The target was a DSBA-like thioredoxin domain-containing protein from Pontibacter, or possibly one domain of it.

Target sequence: MENKKHDLLDVIHLIYVMDPMCSWCYGFAPVIKQLVAENEDKMQFKLVMGGLRPGTENPLEEQMKEGIKQHWQDVEKITEQPFDYDFFDRDDFVYDTEPACRAVVTVRYLKPEQELKMAEAVQSAFYAKNNDVTRPEVLASIATSLGLEEEEFLEKFNSEEMQEKTKQDFTIARHLQATAFPSLYLLNGTSIHLINRGYRPYDGMKAHLERVLRELAPDQNPLGD

Starting nanobody, numbered sequentially along the chain: QLQLVESGGGLVQPGGSLRLSCEASGFTVSTASNGWYRQAPGKQRELVAFIYRSGSTEYADSVKGRFTISRDNAKNTVYLQMNSLRPEDTAIYYCAAVEISPRDFGVYWGKGTPVTVSS

In silico complex, binder last:
Amino acid sequence: MENKKHDLLDVIHLIYVMDPMCSWCYGFAPVIKQLVAENEDKMQFKLVMGGLRPGTENPLEEQMKEGIKQHWQDVEKITEQPFDYDFFDRDDFVYDTEPACRAVVTVRYLKPEQELKMAEAVQSAFYAKNNDVTRPEVLASIATSLGLEEEEFLEKFNSEEMQEKTKQDFTIARHLQATAFPSLYLLNGTSIHLINRGYRPYDGMKAHLERVLRELAPDQNPLGD
Amino acid sequence: QLQLVESGGGLVQPGGSLRLSCEASGFTVSTASNGWYRQAPGKQRELVAFIYRSGSTEYADSVKGRFTISRDNAKNTVYLQMNSLRPEDTAIYYCAAVEISPRDFGVYWGKGTPVTVSS
Repeated sequence: MENKKHDLLDVIHLIYVMDPMCSWCYGFAPVIKQLVAENEDKMQFKLVMGGLRPGTENPLEEQMKEGIKQHWQDVEKITEQPFDYDFFDRDDFVYDTEPACRAVVTVRYLKPEQELKMAEAVQSAFYAKNNDVTRPEVLASIATSLGLEEEEFLEKFNSEEMQEKTKQDFTIARHLQATAFPSLYLLNGTSIHLINRGYRPYDGMKAHLERVLRELAPDQNPLGD
Repeated sequence: QLQLVESGGGLVQPGGSLRLSCEASGFTVSTASNGWYRQAPGKQRELVAFIYRSGSTEYADSVKGRFTISRDNAKNTVYLQMNSLRPEDTAIYYCAAVEISPRDFGVYWGKGTPVTVSS
């Protein structure tokens, strides 16, 4: 048997730190989808919930809405992602990002092959369709569209275990020093390499990823095995 | 198995000091990031102090200047020196370790050590 233990120590991981309710992460969704698809035979992919505003209790104030609206407009201009601006007509919206993060973590636990699709579906529901993704019933509806059972999803989603697993993601993001979202890292063995903090269009992000991969020595390049 | 065992908690008067210890087994503290968190009754667990793999540190605003996190790699132990203790520092203190590698991608918690600051 070829020694899989040594191969595992050399396996490259692409680590994506994001929050489904972060507008630049929504703008980045097509970019990361393409990068993951193009590299699935070369590296493992790891999604980490960053927690933009976990546990916020106060409704958005009008001044904050204006700032958020400007961010949505900037994202739309650069990325052409669709936005439903009727969101800003909501009164007393509490912009708590923990439930959407926990929904993605719950799908990781129940049906891991759908984890990234869950994050994408939550983003689309929130930004493009003005659905309130802070609500468990909205999140459960999204999960069932991806083939999860509604009762099983809600049971896990509401569990203390999933709350703790979600906090663990936030702790990992802190460890990575992910101070902005989206953030992308390359893990090679125990070495963590920043690819980029923040939004970058596909061509730029691909170039950064390729630069980091080239900086690995040929004898230390696990993708060349 | 990865384990974290906290010690050094207890009852102390306001203005006093305690030194918490967190001994790790099953991994090396120098290759991880480590944190101290606390949970007071009826409240959410909150970060107190964090030491990154690089050795850089971060503190909650409520403890800056009073608490110091450190690592002793030879003893595989993380410390929290708590000075000028206040009644609001009363909580169960938890040690955490973040291990990121191809084999270990997770957060590990100790069982906690209680600290009571009271006259």

Every structure and every effect on binding described here was computed rather than measured.

## Mutant 1: S33T and R103N

In silico, S33T in the binder's CDR1 together with R103N in CDR3 lowered affinity for the target. The first mutation added a methyl group beside a hydroxyl, and the second replaced a long cationic side chain with a short neutral amide. Neither this mutant nor the starting design could be placed reliably on the target, so contacts offered no explanation. The starting design remained the baseline.

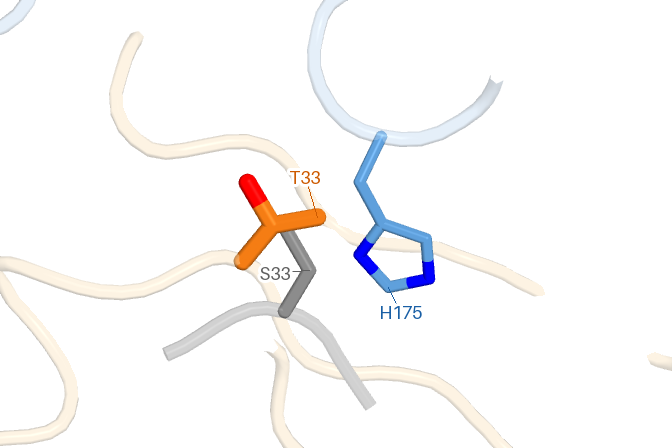
S33T is shown near target H175, with the old side chain in gray, the new one in orange and the target in blue. The close-ups each come from a single predicted structure, whose polar contacts are dashed; the description keeps to bonds found in a majority of the models.

## Mutant 2: S33H and F105V

The predicted outcome of S33H with F105V was a loss of binding. CDR1 gained an imidazole, while CDR3 exchanged an aromatic ring for a small branched side chain. The binding mode stayed uncertain, and the loss could not be assigned to either mutation. Both were discarded.

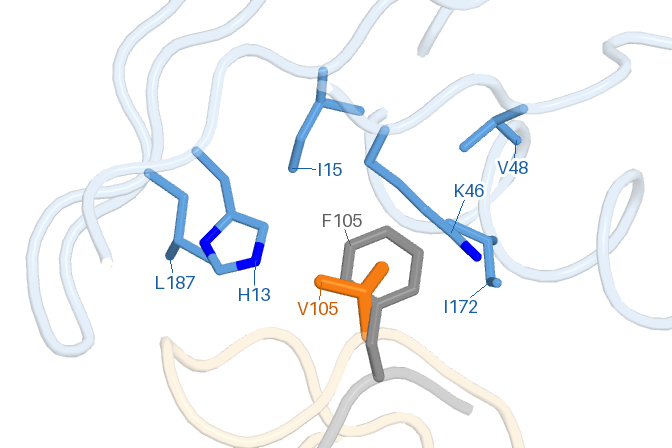
F105V is shown with target H13, I15, K46, V48, I172 and L187.

## Mutant 3: Y52W and I100L

The computed effect of Y52W and I100L on binding was unfavorable. One enlarged an aromatic residue in CDR2, and the other moved the branch point of a CDR3 side chain away from the backbone. No dependable complex emerged to show which mattered, and the baseline was unchanged.

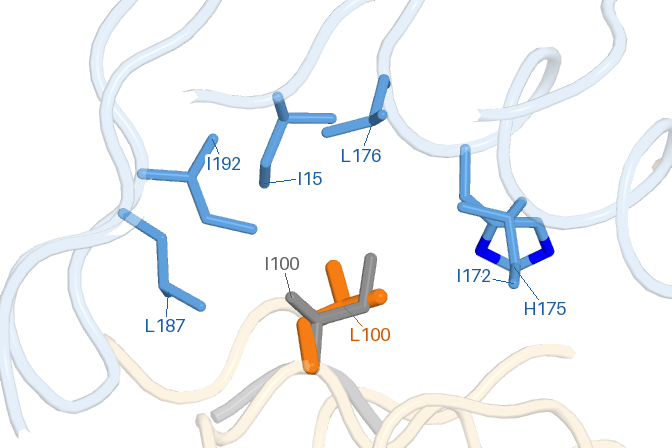
I100L is shown with target I15, I172, H175, L176, L187 and I192.

## Mutant 4: E58Y and P102L

Under E58Y and P102L, the modelled affinity moved downward. The pair removed a negative charge from CDR2 and replaced a rigid CDR3 proline with a more flexible hydrophobic residue. The binder still lacked a well-defined position on the target, and neither mutation was kept.

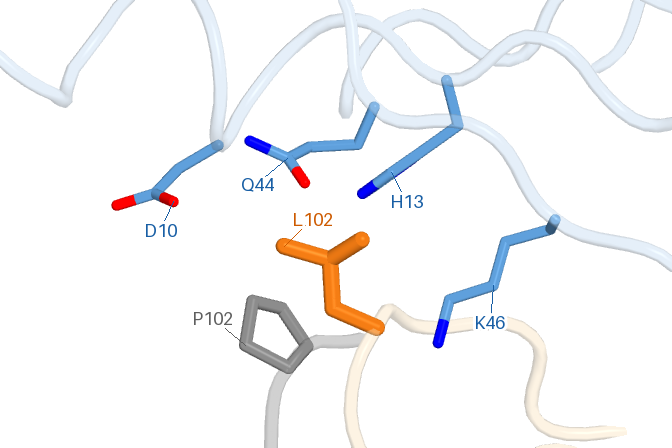
P102L is shown with target D10, H13, Q44 and K46, with the old binder laid onto the new pose.

## Mutant 5: F50W and V98E

F50W in CDR2 combined with V98E in CDR3 was expected to lower affinity. Tryptophan needs more room than phenylalanine, and a carboxylate is costly to bury in place of valine. Either might have contributed, but without a trustworthy pose this was conjecture. The pair was dropped.

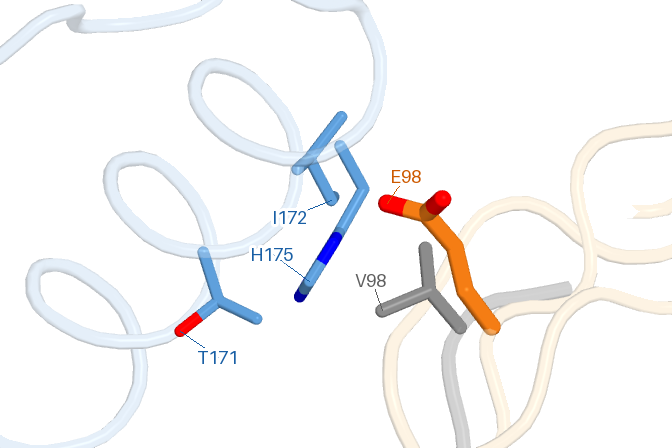
V98E is shown with target T171, I172 and H175.

## Mutant 6: V98L

The outcome of V98L alone was a predicted loss of binding. Leucine preserved the hydrophobic character of this CDR3 position but added length and gave up branching at the β-carbon. Shape therefore seemed to matter here, although the complex was too uncertain to reveal how. V98 stayed in the baseline.

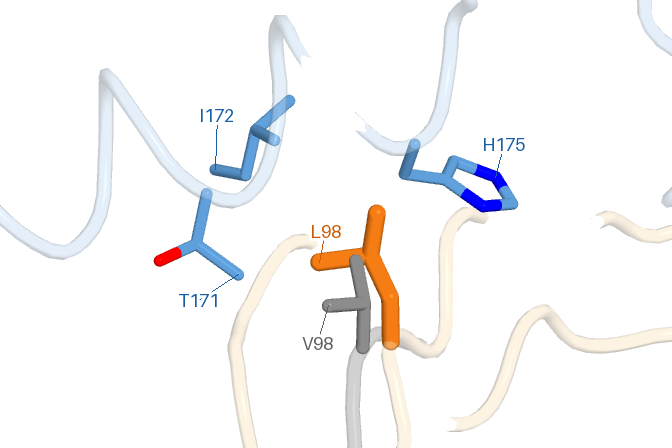
V98L is shown with target T171, I172 and H175.

## Mutant 7: F105P

For F105P, the calculated effect on binding was unfavorable. Proline removed a broad aromatic surface from CDR3, eliminated a backbone NH and restricted the loop's geometry. With the interface unresolved, these possible causes could not be separated, and the mutation was rejected.

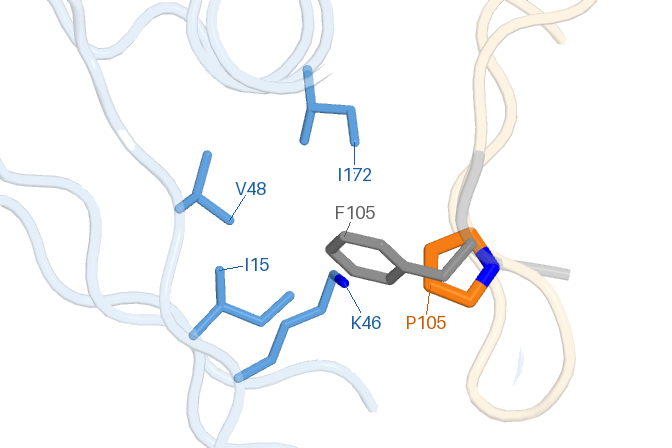
F105P is shown with target I15, K46, V48 and I172.

## Mutant 8: V98Y and R103S

With V98Y and R103S, the predicted affinity fell. CDR3 acquired a bulky phenol at one position and lost a positive charge at the other. Once more there was no credible arrangement of the two proteins to interpret, and the starting design remained the baseline.

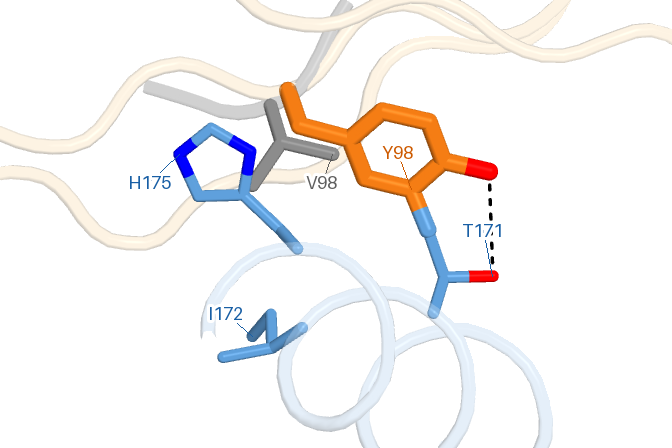
V98Y is shown with target T171, I172 and H175.

## Mutant 9: I100V and P102T

In silico, the CDR3 mutations I100V and P102T raised affinity greatly, and the binder now adopted a well-defined pose. Its V100 rested against target H175, L187 and I192, where a helix lay beside strand residues. Its T102 touched target V11, H13, L187 and G189 and formed a backbone-to-backbone hydrogen bond with G189.

Threonine has the backbone NH that proline lacks and permits different backbone angles, which may have let CDR3 pair with the target loop. The smaller valine may also have fitted its largely nonpolar surroundings more easily. Since the mutations arrived together, neither could take sole credit. Both entered the new baseline.

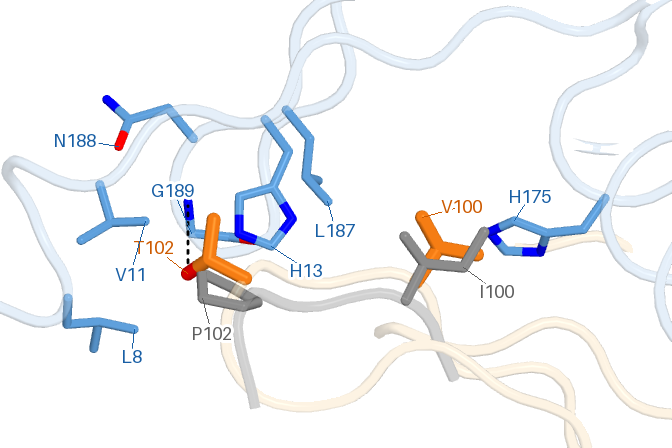
I100V and P102T are shown with target L8, V11, H13, H175, L187, N188 and G189.

## Mutant 10: S101T

The modelled outcome of S101T was a gain in binding. Both serine and threonine at this CDR3 position lay against target T190. Elsewhere, binder S33 gained a backbone hydrogen bond to target H175 and binder R53 came into contact with the same histidine, while framework Q44 lost its hydrogen bond to target K167.

The added methyl group may have improved the fit against T190, or β-branching may have steadied the loop and adjusted how the binder sat. S101T was carried forward.

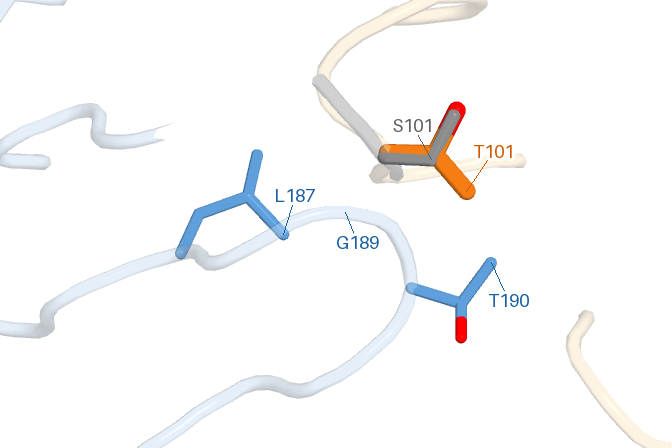
S101T is shown with target L187, G189 and T190.

## Mutant 11: V100I and T102V

The predicted effect of V100I with T102V was strongly unfavorable. I100 retained the contacts with target H175, L187 and I192 and added I172. V102 kept the backbone hydrogen bond with target G189 and most of its neighbors, losing only N188. Binder Y37 and Q44 gained hydrogen bonds to target T171 and K167, respectively, while binder R53 no longer lay against H175.

These contacts did not account for so large a loss. Valine resembles threonine in shape but lacks its hydroxyl, so polarity at 102 may have mattered, or isoleucine may have crowded position 100. The baseline kept V100 and T102.

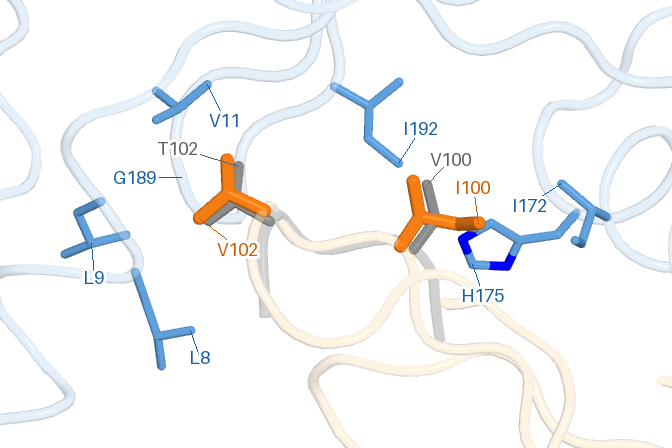
V100I and T102V are shown with target L8, L9, V11, I172, H175, G189 and I192.

## Mutant 12: R53I and F105W

Under R53I and F105W, the computed affinity moved upward. In CDR2, R53 had touched target H175 and I192 and donated a hydrogen bond to the backbone of T190, whereas I53 kept only the H175 contact. In CDR3, W105 occupied the same site as phenylalanine, among target I15, K46, V48, I172 and L187. In the framework, Q44 regained its hydrogen bond to target K167, and L47 met target R174. Binder S33 lost its backbone hydrogen bond to H175, and binder V100 drew away from L187.

The larger indole plausibly covered its mostly aliphatic site more fully, while isoleucine has less flexibility to lose on binding than arginine. Their contributions were not separated, and both joined the baseline.

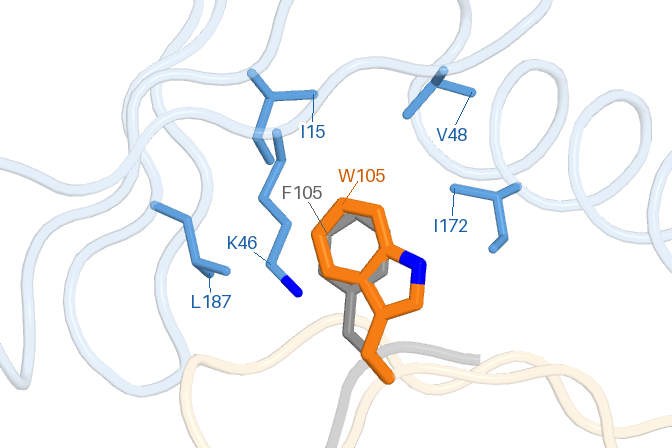
F105W is shown with target I15, K46, V48, I172 and L187.

## Mutant 13: V29F

V29F in CDR1 was predicted to raise affinity. Neither the old nor the new side chain made a persistent contact with the target, but nearby binder T31 now reached target T190. The benefit was presumably indirect, perhaps because the phenyl ring packed within the nanobody and repositioned CDR1. The mutant became the baseline.

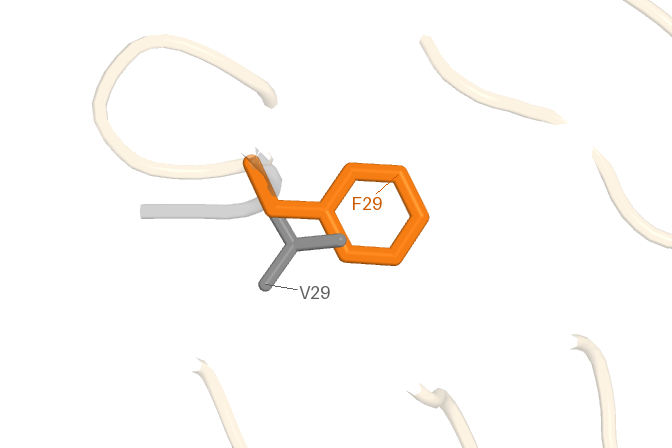
V29F is shown with no target residue close enough to be drawn.

## Mutant 14: V98F and V107N

The calculated outcome of V98F with V107N was a large loss of binding. In the baseline, these CDR3 valines lay along a target helix, V98 against I172 and H175 and V107 against Q168 and T171. The mutant could no longer be placed with confidence.

A phenyl ring may have been too large at 98, in keeping with the earlier result for leucine, and asparagine may have disrupted nonpolar packing at 107. Either or both could have been responsible, and the valines were retained.

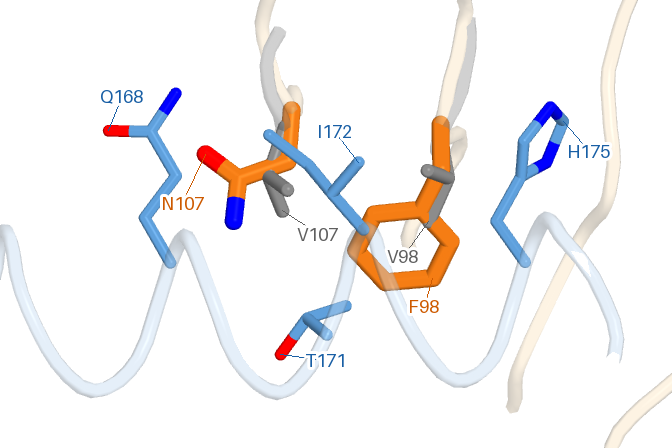
V98F and V107N are shown with target Q168, T171, I172 and H175.

## Mutant 15: E58D

The predicted effect of E58D on binding was essentially null. Although shorter by a methylene group, aspartate preserved the salt bridge from CDR2 to target R174, and binder T102 renewed a contact with target V11. The long, flexible arginine probably accommodated either acid. With no clear gain, the baseline kept E58.

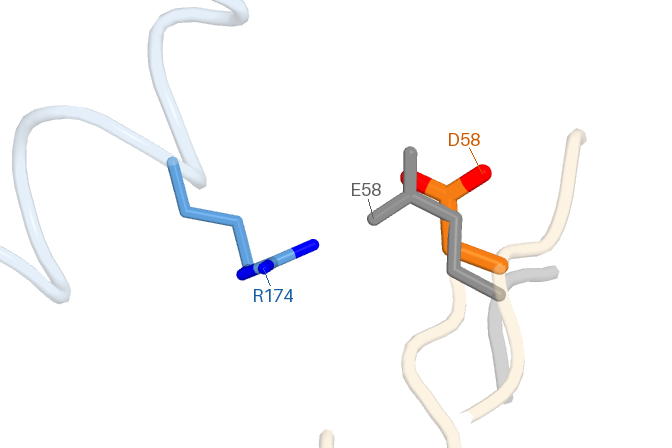
E58D is shown with target R174.

## Mutant 16: N34M and E99I

With N34M in CDR1 and E99I in CDR3, the modelled affinity rose. Neither position engaged the target consistently before or after mutation, so the contacts did not explain the gain. Both changes replaced polar side chains with hydrophobic ones, which might have supported the neighboring contact residues S33, V98 and V100 from within the binder. The pair was carried forward.

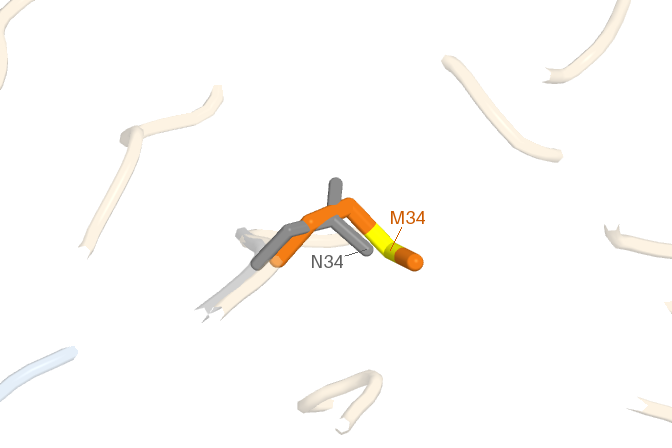
N34M is shown with no target residue near enough to be drawn.

## Mutant 17: V98I and R103Y

In silico, V98I and R103Y did not appreciably alter affinity. I98 touched target T171, I172 and H175, just as valine did in the baseline. Y103 reached target G189, whereas arginine had made no lasting contact, yet this added contact brought no evident net benefit.

Position 98 appeared to tolerate a slightly larger residue that remained β-branched, although opposing effects of the two CDR3 mutations could not be excluded. Neither was adopted.

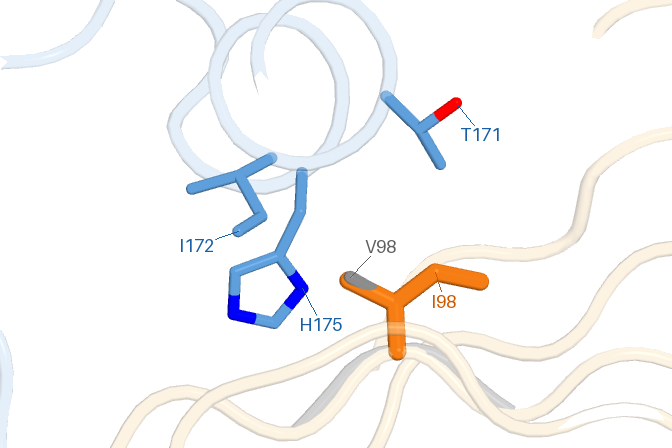
V98I is shown with target T171, I172 and H175.

## The final design and its interface

The best design was mutant 16, which carried V29F, N34M, R53I, E99I, I100V, S101T, P102T and F105W. It was predicted to bind far better than the starting nanobody, through a confidently modelled interface.

Final sequence: QLQLVESGGGLVQPGGSLRLSCEASGFTFSTASMGWYRQAPGKQRELVAFIYISGSTEYADSVKGRFTISRDNAKNTVYLQMNSLRPEDTAIYYCAAVIVTTRDWGVYWGKGTPVTVSS

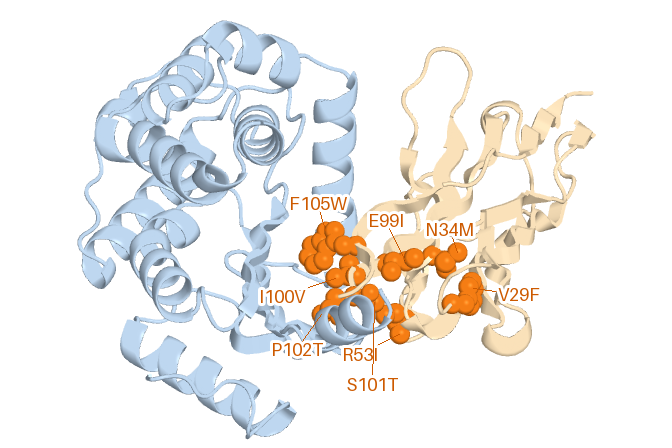
The whole final complex is shown with the target in pale blue, the binder in pale orange and the side chains that differ from the start as orange spheres.

The predictions favored a CDR3 built from compact β-branched residues and a large aromatic one. Valines at binder positions 98, 100 and 107 followed the target helix from Q168 to H175, with V100 also reaching I192. Threonines at 101 and 102 met the target loop from N188 to T190, where the backbone of 102 bonded to that of G189. Tryptophan at 105 covered the mostly nonpolar patch formed by target I15, K46, V48, I172 and L187.

Around this core, binder F50 and Y52 laid their rings against target R174 and H175, with L47 also touching R174, I53 touching H175 and S33 hydrogen-bonding to it. An acid at binder position 58, either glutamate or aspartate, paired with R174. Framework Q44 and R45 supplied polar partners for target K167 and E164, respectively, although neither was tested by mutation. Away from direct contact, the models favored phenylalanine at 29 and the hydrophobic pair M34 and I99.

The clearest things to avoid were leucine at 98 and proline at 105, each of which lowered the predicted affinity of the starting design on its own. Charged or aromatic residues at 98 were also suspect, though they appeared only in double mutants. The largest predicted losses came from I100 paired with V102 and from F98 paired with N107. Overall, the predictions favored keeping CDR3 small and nonpolar against the helix, with threonines against the loop and aromatic bulk at 105.